The target is a DUF5615 domain-containing protein from Halobacteria: MRVLADEHIPPAYVSALRGEGHDIVTVGDEIALGAEDTTLLAYARETDRVILSEDTDFRGADPERKVGDHPGVLACDTAATPGEIATAVRRIEAFADGLMGTVFFVPGNWL

The starting binder is a nanobody, numbered sequentially: QVQLVESGGGLVQPGRSLRLSCAASGYAVGDYTMAWYRQAPGKQRELVASINFRGSPDYADSVKGRFTISRDNGKNTVYLQMNSLKPEDTAVYYCNVRHGRYWGQGTQVTVSS

The predicted pose of the binder on its target:
């Protein structure tokens, strides 16, 4: 899976996902830290990346866009272990019926 | 909606210079690593130069010392100054966010006697 991780995602989550072969770009590598949600959404669309964030609804972005105007959002629970995050993402990639415009809670019901 | 428009290409003799422009709308170029790519006929698109959001440039070995990437955040525009042009620089030049997967028309650069 191709992913854009926001700056609040624990490094251990990024490492666990990369260890499973996911292509992760982090904010701070290609995008300025503290960038607005609209900047992240634009980059995600231009690069075909699903957004990994603890922000469940991207309230800093246009709220009417959060449902359909993004390649997908993985809204993660940072109380989960890196292994639980990696398992949930693997199962979403394998079994979800597309990610476009959808918010997935991670780990949610995917364990 | 994001749009990037490349311009400034042309037909020039070897050893001459061109300045390419990339005008952006829909996002601020200063928030991203911006890049110039090129594609010659029958070849894969290759990275030529990048400028990160901190203003630090990087270059492909084949253009280092001859090409300079810059940006003007006030004009929301990225530039590629191409000096000492060679026939092997002949390509369509594209501007994008680094790792972007959607491409505009580009601008043709042809270096020929």

All structures and outcomes here are computed predictions, not measurements.

Q: Binder Val97, in CDR3, rests against target Tyr43. With glutamine in place of Val97, is the variant predicted to bind less or more avidly than its parent, the best design so far?

A: Far less avidly, so valine stays. No reliable pose emerges, perhaps because a polar amide suits the aromatic ring poorly.

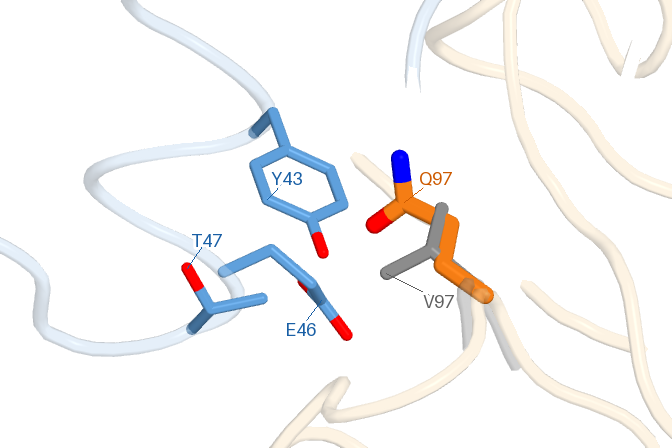
Glutamine (orange) in place of Val97 (gray), with target Tyr43, Glu46 and Thr47 (blue). Dashes in these pictures mark polar contacts in a single prediction; the discussion ignores those that don't recur across predictions.

Q: In CDR1, Tyr32 touches target Thr39 and Tyr43 and hydrogen-bonds to the Thr39 backbone. In which direction does lysine in its place push predicted binding?

A: Sharply downward. The model cannot place the binder with confidence; a charged side chain probably fits this helical surface badly.

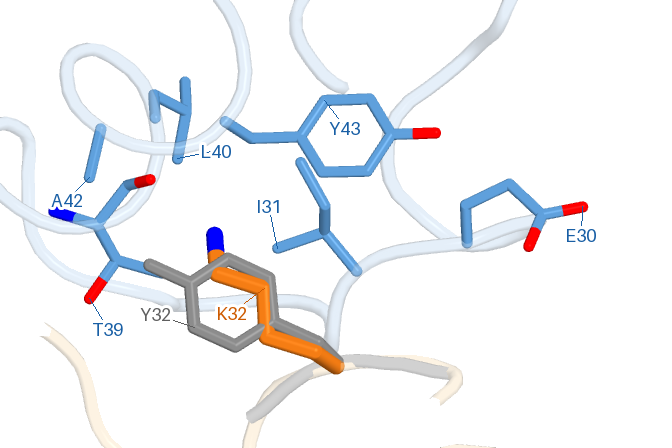
Lysine in place of Tyr32, overlaid on the parent's pose, with target Ile31, Thr39 and Tyr43.

Q: Arg101 in CDR3 lies against target Thr47, Asp48 and the like-charged Arg2, and shares a backbone hydrogen bond with Glu46. Should I expect tyrosine in its place to leave binding intact, or change it?

A: Expect a large change for the worse, with no dependable pose. Arginine's attraction to the nearby acids may outweigh any repulsion.

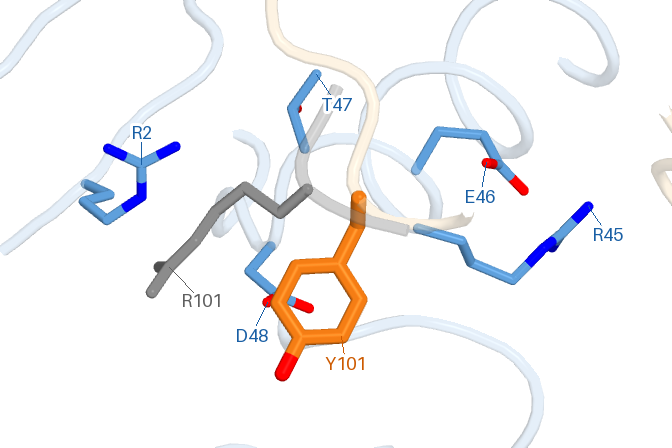
Tyrosine in place of Arg101, overlaid on the parent's pose, with target Arg2, Glu46 and Asp48.

Q: Met34 in CDR1 makes no consistent target contact. What do you predict for complex formation with isoleucine in its place?

A: It is predicted to be disfavoured, and the pose is uncertain. The contacts do not explain why.

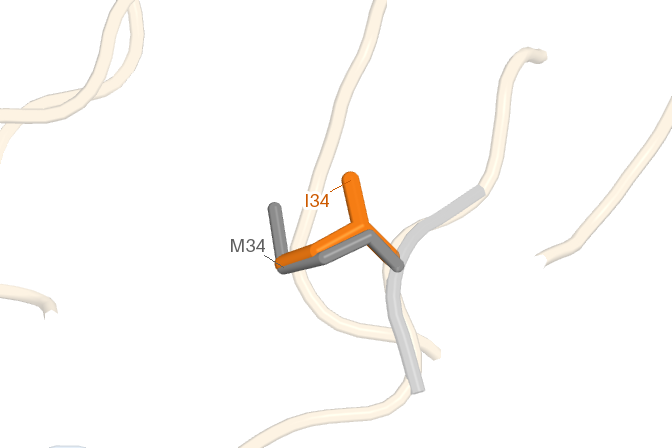
Isoleucine in place of Met34, overlaid on the parent's pose.

Q: Phe53 in CDR2 covers target Gly28 and Glu30 through Ala32. In CDR3, Arg98 contacts target Glu30 and Tyr43, while Tyr102 contacts target Glu46 and Asp48. What happens with threonine in place of Phe53, tryptophan in place of Arg98 and glycine in place of Tyr102?

A: Predicted binding gets much weaker, and no convincing pose remains. Lost aromatic packing may contribute, but no single substitution can be blamed.

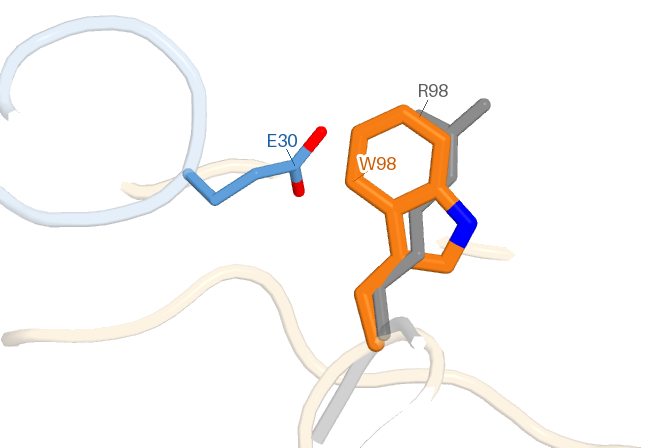
Tryptophan in place of Arg98, overlaid on the parent's pose, with target Glu30.

Q: Claim: with leucine in place of Tyr32, the CDR1 residue against target Thr39 and Tyr43, variant and parent are predicted to bind about equally. True or false?

A: False; the variant is predicted to bind far better and becomes the parent. Leu32 loses tyrosine's hydrogen bond but keeps both neighbours and reaches target Ile31. Binder Tyr27 now meets target Thr39 and Ala42, and the binder's Ala28 backbone bonds to Thr39. Meanwhile, binder Asp31 leaves Thr39, and binder Arg98 loses its bond to Tyr43. A smaller hydrophobic side chain probably lets CDR1 settle more snugly.

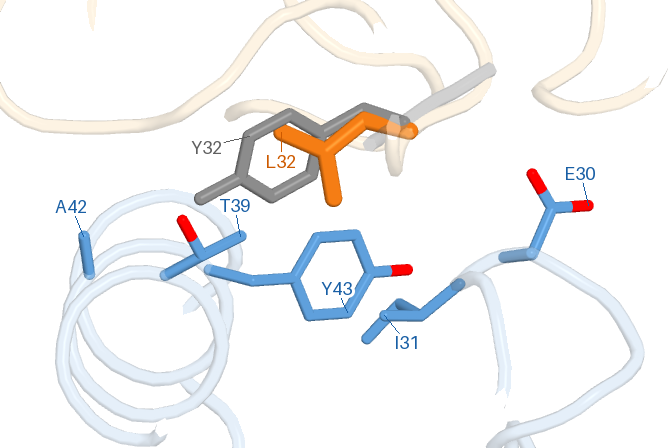
Leucine in place of Tyr32, with target Ile31, Thr39 and Tyr43.

Q: His99 in CDR3 only grazes target Arg2, Glu30, Tyr43, Glu46 and Thr47. With threonine in its place, is the variant predicted to bind less or more avidly?

A: More avidly, and the substitution is kept. Thr99 hydrogen-bonds to target Arg49 and, through its backbone, to target Arg2. Its short hydroxyl-bearing side chain seems to fit beside these arginines better than a ring does.

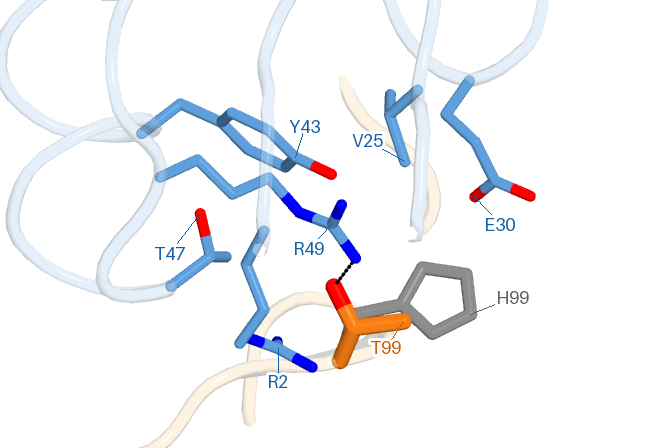
Threonine in place of His99, with target Arg2 and Arg49.

Q: In CDR1, Asp31 touches target Ala32 and Ala35, and Thr33 hydrogen-bonds to target Glu30. Ser56 in CDR2 has no lasting contact. Which way does predicted binding move with tyrosine in place of Asp31, proline in place of Thr33 and aspartate in place of Ser56?

A: Upward, and all three carry forward. Tyr31 retains a backbone bond with target Ala32 and adds contact with Gly34. Pro33 gives up the Glu30 bonds, binder Arg98 loses its salt bridge to Glu30, and Asp56 remains unengaged. Broader packing on the target loop may outweigh these losses, though the credit cannot be divided.

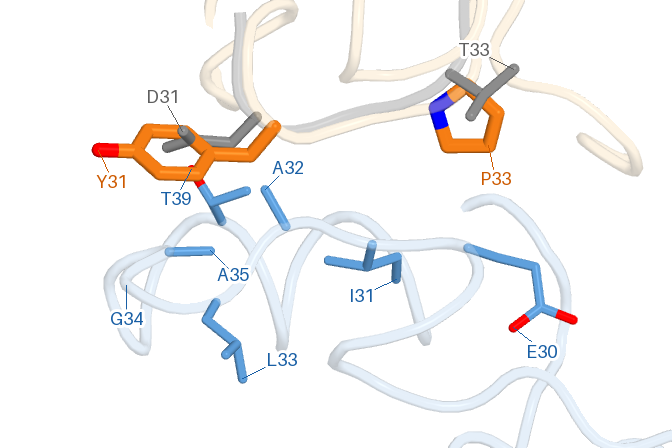
Tyrosine in place of Asp31 and proline in place of Thr33, with target Glu30 through Ala35.

Q: Binder Leu32 nestles among target Ile31, Thr39 and Tyr43. Should I expect phenylalanine in its place to leave binding intact, or change it?

A: Expect a change for the worse. Phe32 also reaches target Leu40, but binder Tyr27 leaves target Glu46 and binder Ala28 loses its bond to Thr39. The larger ring probably displaces CDR1.

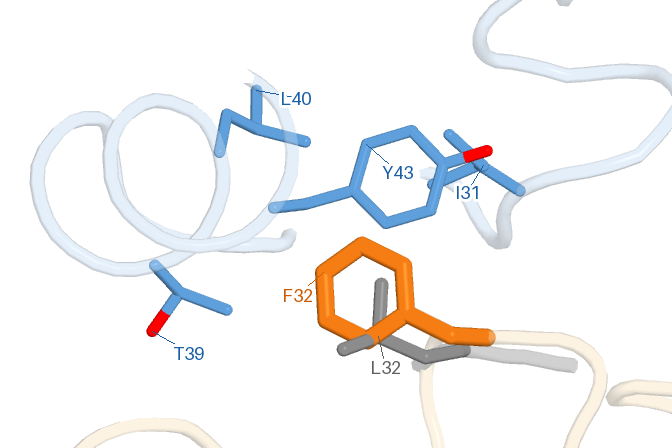
Phenylalanine in place of Leu32, with target Ile31, Thr39, Leu40 and Tyr43.

Q: On the binder, Gly30 in CDR1 has no regular contact, Phe53 covers target Glu30 through Ala32, and Thr99 bonds to target Arg2 and Arg49. What do you predict with glutamate in place of Gly30, tyrosine in place of Phe53 and histidine in place of Thr99?

A: Complex formation is predicted to be disfavoured. The new glutamate finds no steady partner, Tyr53 keeps the same neighbours, and His99 loses both bonds. That loss is a plausible cause, given histidine's earlier showing.

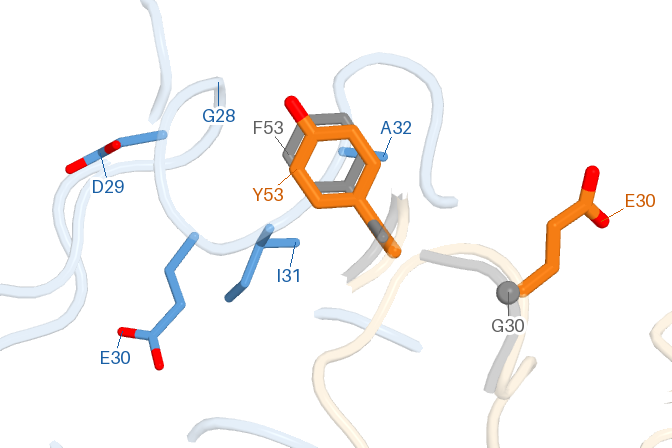
Tyrosine in place of Phe53 and glutamate in place of Gly30, with target Gly28 through Ala32.

Q: Binder Leu32 and Val97 both touch target Tyr43, while Arg54 in CDR2 brushes target Gly28 and Asp29. What happens with phenylalanine in place of both Leu32 and Val97, plus tyrosine in place of Arg54?

A: Predicted binding gets much weaker. The binder docks differently, with Phe32 by target Leu40 and Phe58, Tyr54 by target Arg65, and Phe97 disengaged. Two added rings may overcrowd the original site.

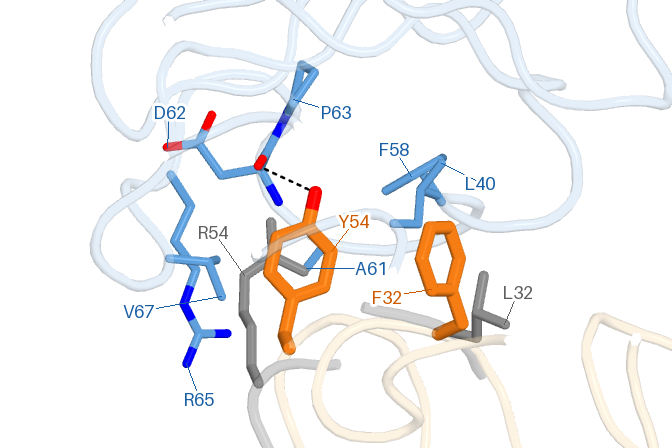
Phenylalanine in place of Leu32 and tyrosine in place of Arg54, with the parent overlaid on the new pose by target Leu40, Phe58 and Arg65.

Q: Claim: valine in place of binder Phe53, which lies over target Glu30, Ile31 and Ala32, leaves predicted binding about equal. True or false?

A: True, and the parent keeps phenylalanine. Valine touches the same residues, suggesting that a ring is dispensable here.

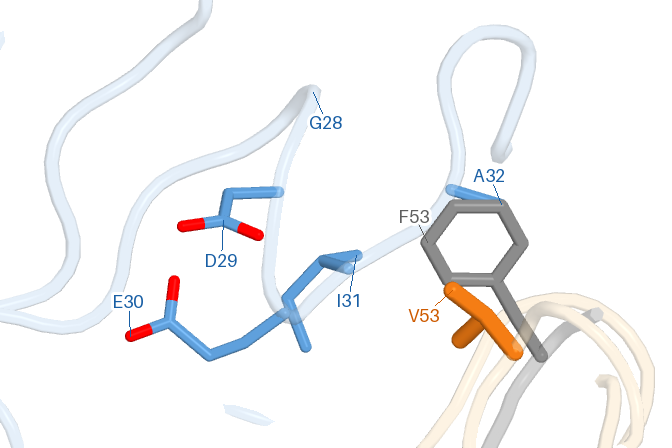
Valine in place of Phe53, with target Gly28 through Ala32.

Q: On the binder, the Ala28 backbone bonds to target Thr39, Phe53 covers target Glu30 through Ala32, and Val97 meets target Tyr43. With glutamine in place of Ala28, valine in place of Phe53 and tyrosine in place of Val97, is predicted binding less or more avid?

A: Far less avid. Gln28 adds hydrogen bonds to target Glu36 and Thr39, and Tyr97 reaches target Glu46, but binder Val2 and Tyr27 lose touch with Glu46. Since Val53 alone is tolerated, suspicion falls on the other substitutions, perhaps the bulk of Tyr97.

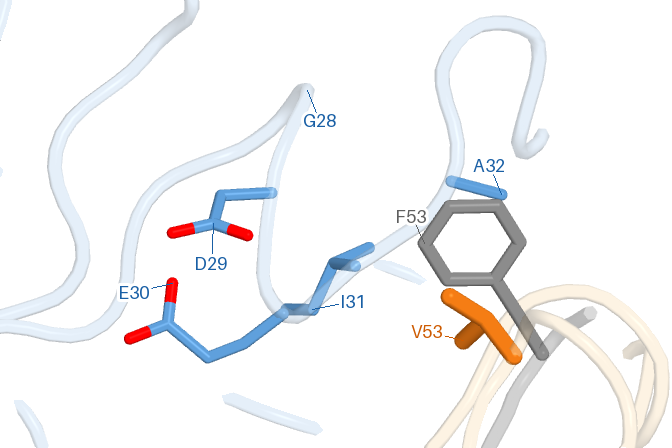
Valine in place of Phe53 in this combined variant, with target Gly28 through Ala32.

Q: Gly100 in CDR3 skims target Glu46 and Thr47. In which direction does glutamine in its place push predicted binding?

A: Steeply downward. Gln100 finds no stable contact, and binder Tyr102 loses its hold on target Asp48. Glycine may permit a loop shape that glutamine resists.

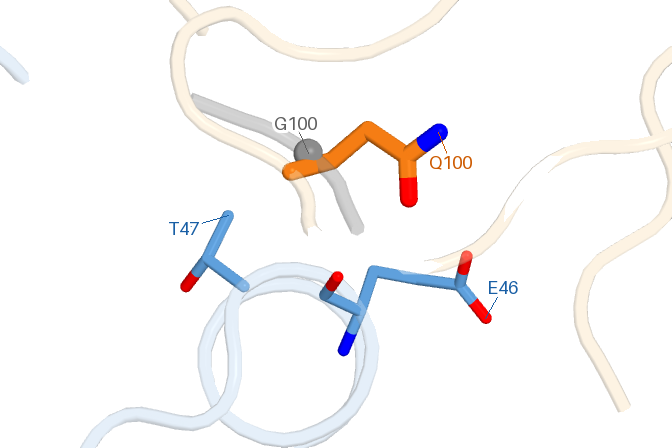
Glutamine in place of Gly100, with target Glu46 and Thr47.

Q: Binder Thr99 hydrogen-bonds to target Arg2 and Arg49. Should I expect glutamate in its place to leave binding intact, or change it?

A: Expect it to become far worse. Glu99 forms a salt bridge with Arg49, but the pose shifts and binder Tyr27 and Ala28 leave target Thr39. The longer side chain apparently pairs its charge at the expense of overall fit.

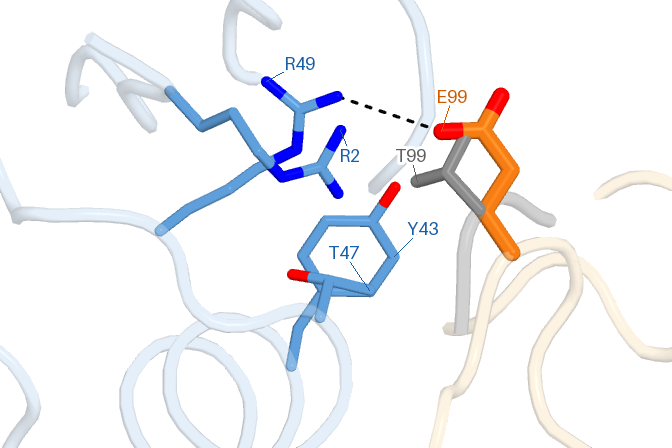
Glutamate in place of Thr99, with target Arg2 and Arg49.

Q: Tyr27 in CDR1 lies along target Thr39, Ala42 and Glu46. What do you predict with arginine in its place?

A: Complex formation is predicted to be strongly disfavoured. Arg27 bonds to target Thr38 and keeps Thr39 and Ala42, but it and binder Val2 both lose Glu46, and binder Ala28 loses its backbone bond. A flat ring probably covers this helix better.

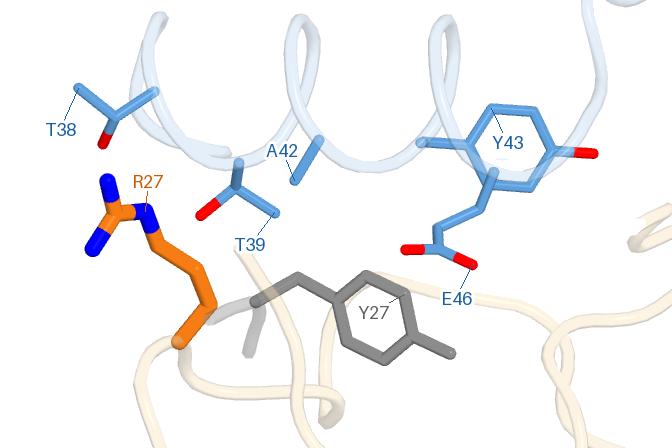
Arginine in place of Tyr27, with target Thr38, Thr39, Ala42 and Glu46.

Q: Binder Tyr31 and Phe53 hold the loop around target Ala32, while binder Thr99 bonds to target Arg2 and Arg49. What happens with histidine in place of Tyr31, leucine in place of Phe53 and valine in place of Thr99?

A: Predicted binding gets much weaker, with no trustworthy pose. Losing threonine's hydroxyl may matter, but the effects cannot be separated.

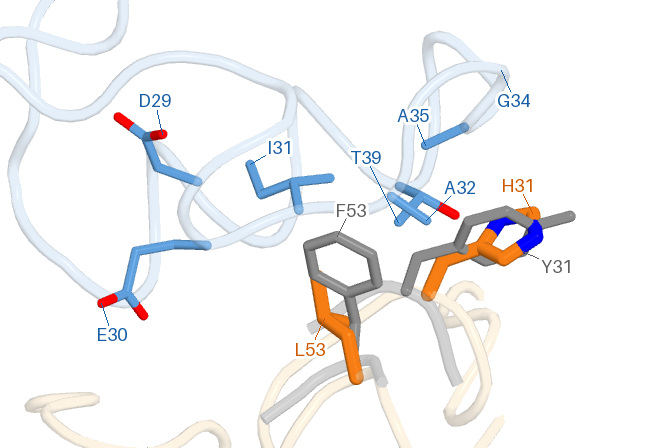
Histidine in place of Tyr31 and leucine in place of Phe53, with target Glu30, Ile31, Ala32 and Ala35.

The best design carries Tyr31, Leu32, Pro33, Asp56 and Thr99, has a confidently modelled interface, and is predicted to bind far better than the start: QVQLVESGGGLVQPGRSLRLSCAASGYAVGYLPMAWYRQAPGKQRELVASINFRGDPDYADSVKGRFTISRDNGKNTVYLQMNSLKPEDTAVYYCNVRTGRYWGQGTQVTVSS

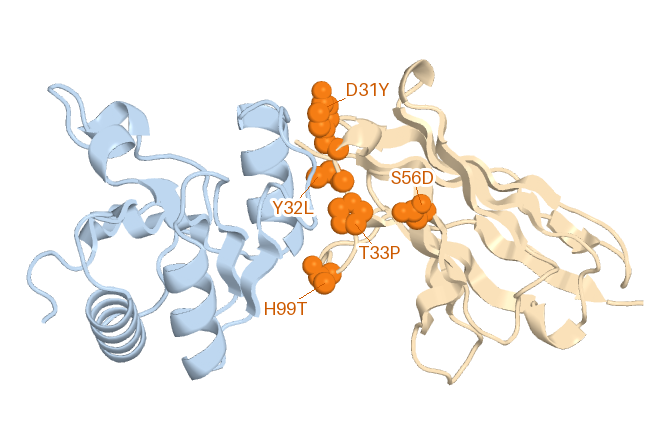
The final complex, with the target pale blue, the binder pale orange and the substituted side chains as orange spheres.

The predictions favour compact hydrophobic binder residues, Leu32 and Val97, against target Tyr43, with the binder's aromatic Tyr27 along the same helix. Binder Tyr31 and Phe53 cover the loop around target Ala32, although Tyr31 arrives only in combination and valine serves about equally at 53. In CDR3, they favour a short hydrogen-bonding Thr99, glycine at 100 and a positive Arg101, with Tyr102 beside target Glu46 and Asp48.

They argue against lysine or aromatic rings at binder position 32, glutamine and probably bulk at 97, histidine or glutamate at 99, arginine at 27 and isoleucine at 34. An added hydrogen bond or salt bridge appears a poor trade when it loosens the binder's fit along the target helix.